The target is a bacterial hydroxymyristoyl-ACP dehydratase. Its binding site combines an N-terminal strand, whose backbone is available for hydrogen bonding, with a largely hydrophobic surface formed by neighboring helices.

Target sequence: MARVTVADNSPWFAGHFPGNPILPGIAQLHMVAGVVAFSRQESLYIHSLNRVKFKKLVRPGEPMQIHVATAGDDNRYSFRITQDNQDVCSGMMSLADKR

Starting nanobody (VHH) sequence: QVQLQESGGGLVQAGGSLRLSCAASGSTVSEADMGWYRQAPGKLRELVAAIYRDGRTDYADSVKGRFTISRDNAKNTVYLQMNSLKAEDTAVYYCNAKYPNIFYTIEYWGQGTQVTVSS

The two are predicted to dock like this:
Amino acid sequence: MARVTVADNSPWFAGHFPGNPILPGIAQLHMVAGVVAFSRQESLYIHSLNRVKFKKLVRPGEPMQIHVATAGDDNRYSFRITQDNQDVCSGMMSLADKR
Amino acid sequence: QVQLQESGGGLVQAGGSLRLSCAASGSTVSEADMGWYRQAPGKLRELVAAIYRDGRTDYADSVKGRFTISRDNAKNTVYLQMNSLKAEDTAVYYCNAKYPNIFYTIEYWGQGTQVTVSS
């Protein structure tokens, strides 16, 4: 499990939404992949997504808990993002080496 | 996987000294902002000392002059030297590693080591 916090001035909030910044869903998935890549000391990208669900909006500066577990023999992972014990996002992803 | 393992805690008399160690695996301490935090029963976790990637250090006012944080990159370990210990230093001490980038900060915590200072 890793704890991740997005800065208030992160580029991910541009255009999302004036006066009411919200972390885009794709940025959340990128953060999951980033946690795995950091833990493995590898450059990885999202190869596929499955069963992704978003349940809660995330705002700047709010910490998230990212839970990742292997889901099979390959680079497949189940993931869950929580915030204050509430589900934010969950699903499955596979990761691959960049290029 | 990233793990932080604290050691060096224990029971010590007031005025005594302890050295805490935080050994990292799965990541390098030279690339992190490293910190020691403590939490006494019924209190919030508080920063005790930090050592940043550029080598700057910060200390809580309550420990300045008594505690020293240091980093040994070859051993991938961070230390907290605690001198002139007082009863109010009794707490669980936690190691923390922060890995910031321009988008977000990934953060890891150790399990903690108990320090008990008797009068």

All structures here are predictions, and the binding outcomes are computed from them rather than measured. Numbering is sequential along each chain and follows no antibody scheme. Each trial mutates the reference, the best binder so far, which is initially the starting design.

In that design, CDR3 residues T105 and E107 pair through their backbones with target T5 and R3. Binder F103 and Y104 lie against target W12, while binder V2, S27, Y99, I106 and Y108 surround target F38.

Trial 1 combines T105I and Y108V, and predicted affinity decreases. Y108 rests against target A2 and F38, which the shorter valine may not reach, although the variant has no reliable pose to confirm this.

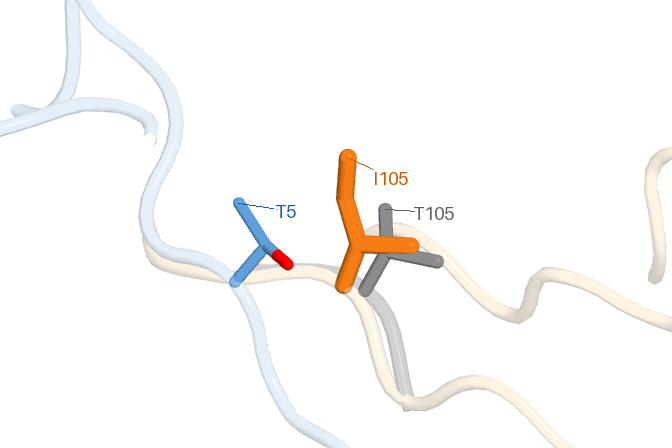
T105I beside target T5, with the old side chain in gray, the new one in orange and target residues in blue. Here and below, any dashes link polar atoms that lie close in one sampled model; only those that persist from model to model count as bonds in the text.

Trial 2, T105V with E107F, is computed to be unfavorable. Valine keeps threonine's branched shape, but phenylalanine cannot form the salt bridge of E107 with target R3. That loss may contribute, though the binding mode is uncertain.

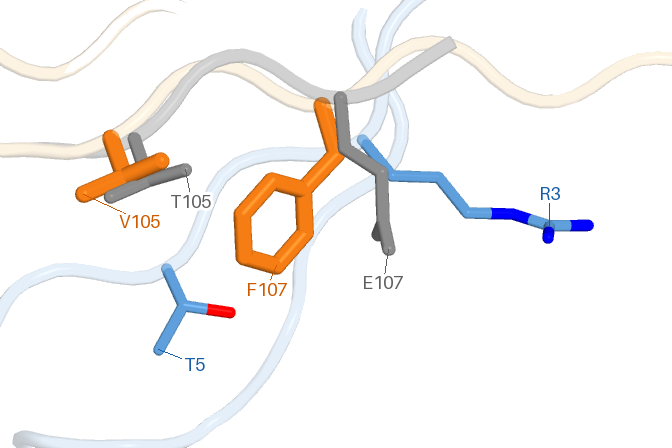
E107F and T105V with target R3 and T5.

Trial 3 introduces Y99R, F103L and E107V, and the variant is expected to be a weaker binder. It gives up rings that contact target F38, P11 and W12, along with the charge facing target R3. No dependable complex shows which change matters.

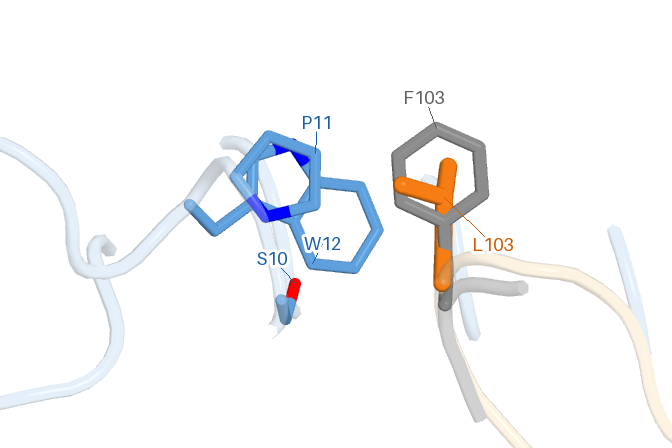
F103L near target S10, P11 and W12.

In trial 4, Y99E with Y108S is predicted to be harmful. Both tyrosines touch target F38, and a carboxylate and a small hydroxyl group probably cover that ring poorly. Their actual placement is unresolved.

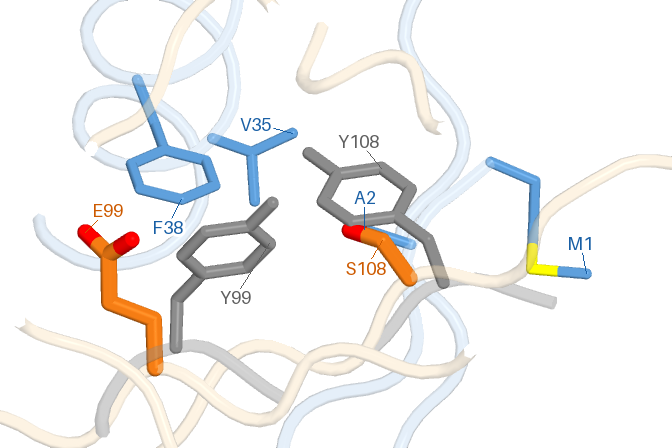
Y108S and Y99E with target M1, A2, V35 and F38.

Trial 5 makes Y99M, E107Q and Y108V, and predicted affinity falls. The same two rings leave target F38, and glutamine removes the charge opposite target R3. Either could matter, but the variant cannot be placed confidently.

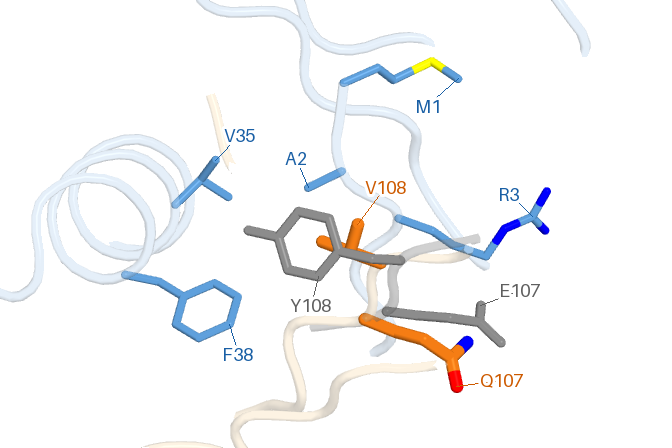
E107Q and Y108V with target A2, R3 and F38.

Trial 6, F103R with Y104W, is computed to be unfavorable. Y104 fits among target V4, V6, W12 and M31, where tryptophan may be too bulky, and arginine brings charge to a nonpolar contact. No trustworthy pose tests either idea.

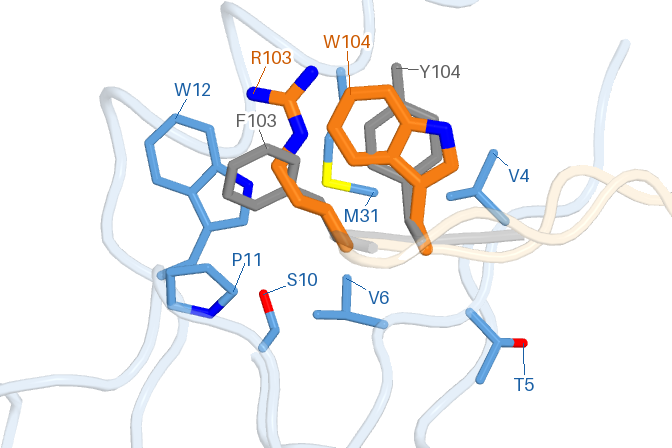
Y104W and F103R among target V4, V6, P11, W12 and M31.

Trial 7 pairs G26N in CDR1 with F103S, and weaker binding is expected. G26 only grazes the target, so losing the ring against target P11 and W12 seems the likelier cause, though the new geometry is uncertain.

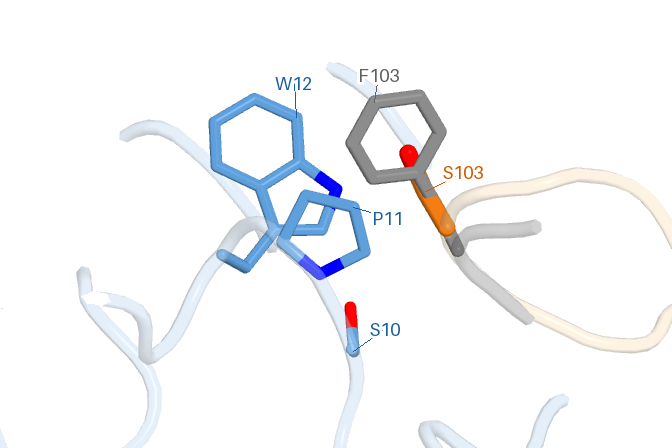
F103S near target S10, P11 and W12.

Trial 8 introduces G26M, T28N and Y99N, and predicted affinity increases. In CDR1, M26 and N28 only brush the target, while the smaller N99 still contacts target F38. Binder I106 gains contact with target G34, and Y108 with target M1, although S27 leaves target F38 and E107 loses its salt bridge. CDR3 may be settling more favorably, but no single mutation can be credited. All three enter the reference.

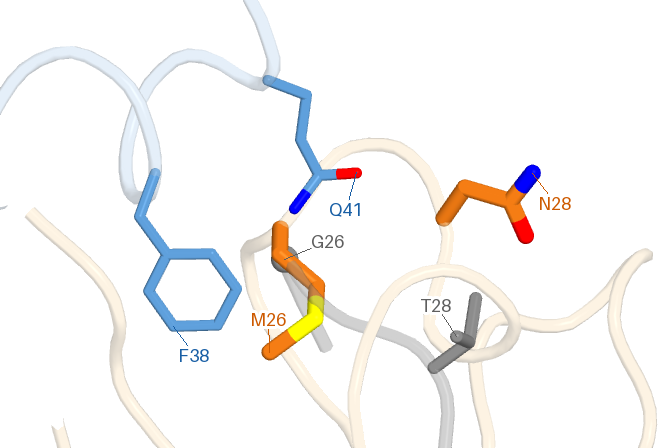
G26M and T28N with target F38 and Q41.

Trial 9 combines F103W, T105Q and I106T, and predicted affinity decreases sharply. I106 sits against target V4, G34, V35 and F38, a nonpolar patch that probably suits threonine poorly. The two larger side chains may also interfere, and no reliable pose separates these effects.

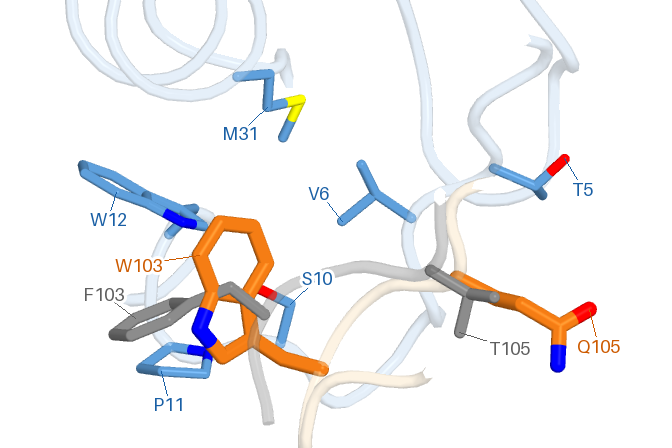
F103W and T105Q with target T5, S10, P11 and W12.

In trial 10, S27W, F103L and Y108F are together computed to be strongly unfavorable. They add bulk where S27 meets target Q41, remove the ring against target P11 and W12, and delete the hydroxyl of Y108. With the complex unresolved, the cause is unclear.

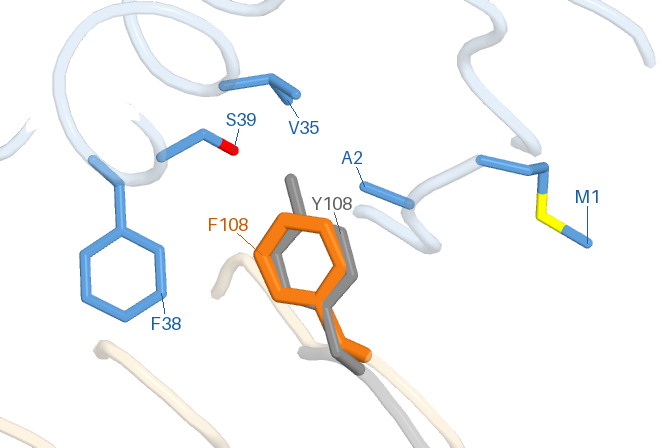
Y108F with target M1, A2 and F38.

Trial 11 makes S27R, I102L and Y108P, and the variant is expected to be a much weaker binder. Proline removes the ring lying on target M1, A2 and F38 and may distort the adjacent strand pairing. This remains an inference, as the binder's position is uncertain.

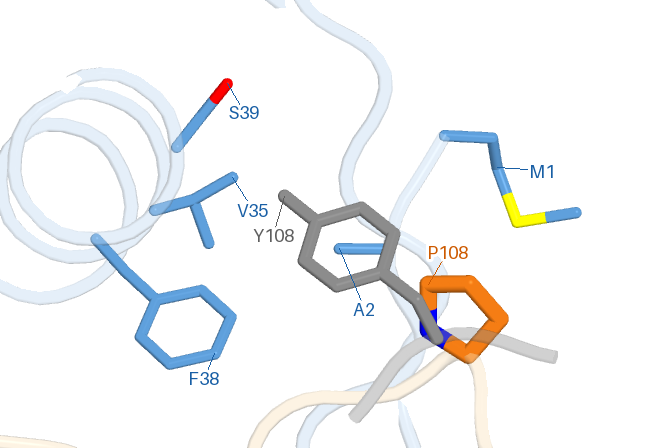
Y108P with target M1, A2 and F38.

Trial 12, comprising K98F, N99L and I106W, is predicted to be very harmful. K98 has no steady target contact, whereas N99 and I106 both meet target F38. Tryptophan may overfill the space that isoleucine occupies, though no dependable structure shows this.

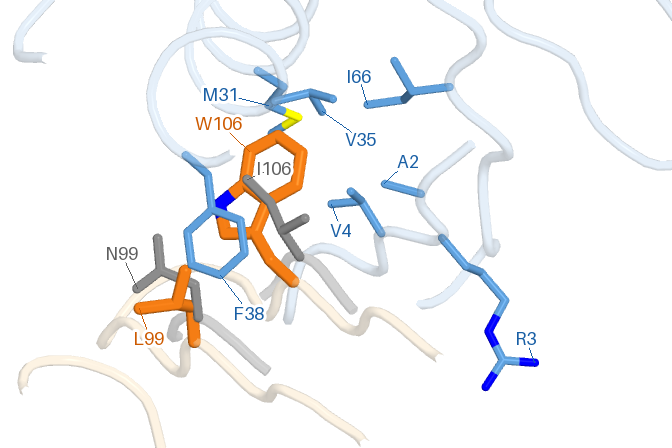
I106W and N99L with target V4, M31, V35 and F38.

Trial 13 pairs F103L with Y104E, and predicted affinity drops steeply. Both rings against target W12 disappear, and a charge replaces the tyrosine beside target V4 and M31. The variant lacks a reliable pose, so the loss cannot be assigned to either mutation.

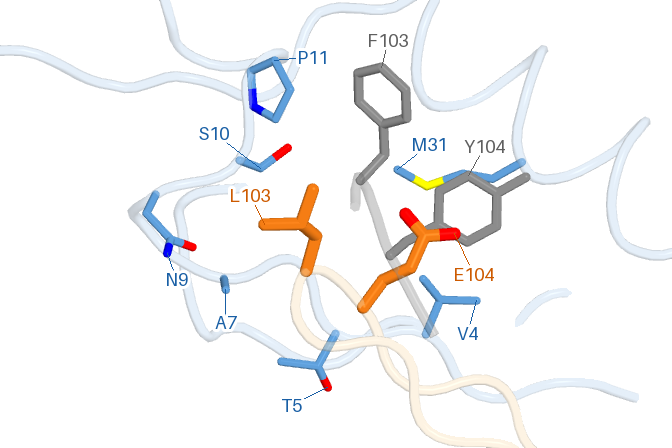
Y104E and F103L with target V4, N9, P11 and M31.

Trial 14 pairs A32V with Y104E, and the variant is expected to be a stronger binder. V32 in CDR1 keeps alanine's contact with target F38 and offers more nonpolar surface. Where tyrosine lay against target W12, E104 hydrogen bonds to it and touches target V6 and M31. Binder F103 shifts from target W12 toward N9 and S10, and S27 gains a backbone hydrogen bond to target Q41. Given trial 13, the value of glutamate appears to depend on the accompanying mutations. Both changes are carried forward.

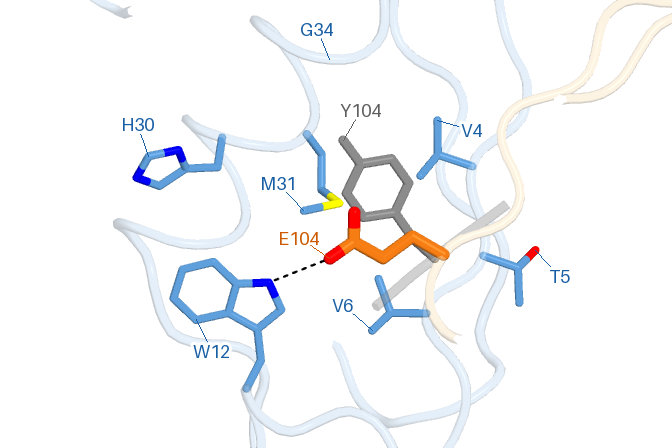
Y104E among target V4, V6, W12 and M31.

Trial 15 introduces A97P, T105D and Y108W, which together are computed to be highly unfavorable. T105 pairs with target T5, and both aspartate and proline tend to disfavor strands. Tryptophan might also crowd the Y108 site at target M1, A2 and F38, but the variant's own pose is uncertain.

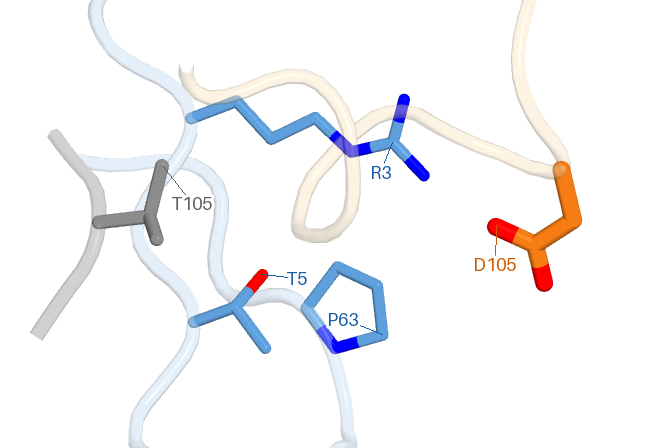
T105D near target R3, T5 and P63, with the variant laid onto the reference's pose.

With K98H, N99T and F103L in trial 16, predicted affinity decreases greatly. In the reference, N99 contacts target F38 and F103 lies along target N9, S10 and P11. Disturbing both patches may be costly, although no confident model shows how.

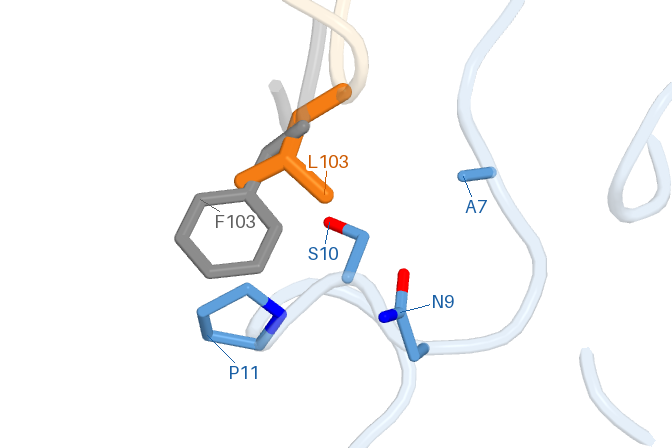
F103L with target A7, N9, S10 and P11.

Trial 17 makes M26G, E31N and E104Y, and much weaker binding is expected. The restored tyrosine contacts target V4, V6, W12 and M31 but lacks glutamate's hydrogen bond. Binder F103 loses target N9 and S10, and S27 trades its bond to target Q41 for contacts with F38. This is consistent with a preference for E104, but the two CDR1 mutations may contribute despite their marginal contacts.

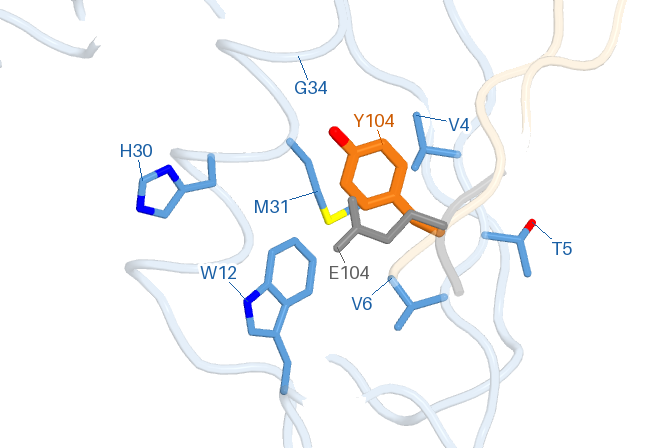
E104Y among target V4, V6, W12 and M31.

Trial 18 combines D33N, I102P and F103L and is computed to be favorable. N33 has no steady target contact, and P102, like isoleucine, only grazes target A7. L103 keeps the backbone bond to target A7 and the contact with N9 but not those with S10 and P11, and E104 loses target V6. The contacts therefore do not explain the gain. Proline may stiffen the loop in a shape that accommodates leucine, which earlier appears only in unfavorable combinations. All three mutations join the reference.

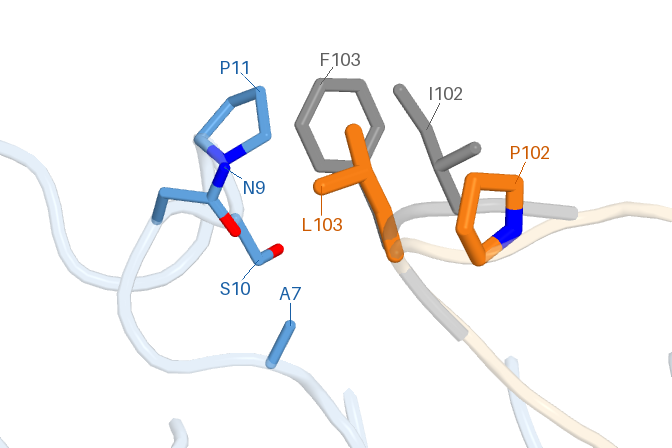
F103L and I102P with target A7, N9, S10 and P11.

Trial 19 introduces N28R, L103F and Y108F, and predicted affinity decreases. F103 regains target S10 and P11, F108 keeps tyrosine's partners, and E107 recovers its salt bridge. However, binder positions 27 and 28 both lose their backbone hydrogen bonds to target Q41, with S27 bonding to target F38 instead. That loss may outweigh the added contacts, and the reference is unchanged.

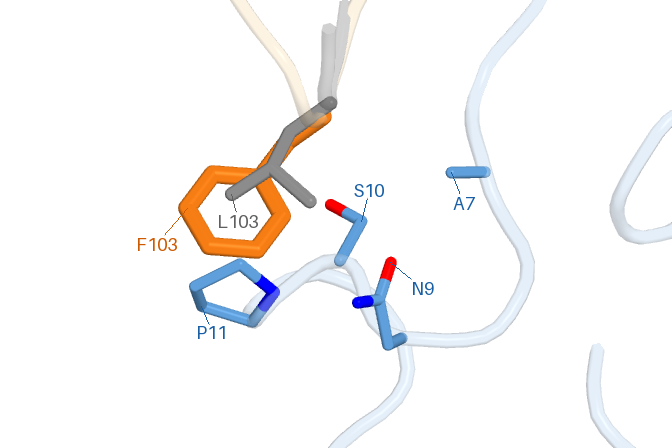
L103F with target A7, N9, S10 and P11.

The best design overall is that of trial 18, carrying G26M, T28N, A32V, D33N, Y99N, I102P, F103L and Y104E. Its interface is modelled with confidence, and it is expected to be a much stronger binder than the starting design.

Final sequence: QVQLQESGGGLVQAGGSLRLSCAASMSNVSEVNMGWYRQAPGKLRELVAAIYRDGRTDYADSVKGRFTISRDNAKNTVYLQMNSLKAEDTAVYYCNAKNPNPLETIEYWGQGTQVTVSS

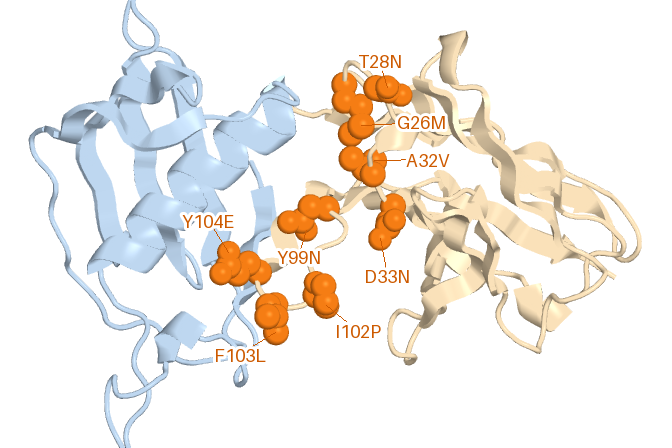
The whole final complex, with the target in pale blue, the binder in pale orange and side chains that differ from the start as orange spheres.

Against this target, the predictions favor a CDR3 that runs along the N-terminal strand, with binder positions 103, 105 and 107 making backbone hydrogen bonds to target A7, T5 and R3. Around target F38, they favor a branched aliphatic residue at binder 106, tyrosine at 108, and compact side chains such as V32 and N99. In the final context, they also favor glutamate at 104 as a hydrogen-bond partner for target W12, leucine at 103 next to P102, and a CDR1 backbone that reaches target Q41.

The predictions disfavor combinations that place polar or bulky residues at 106 or replace T105, E107 or Y108, and neither extra contacts nor a salt bridge to target R3 ensures a gain. Because every trial changes several residues, these preferences apply to combinations and remain tentative for any single position.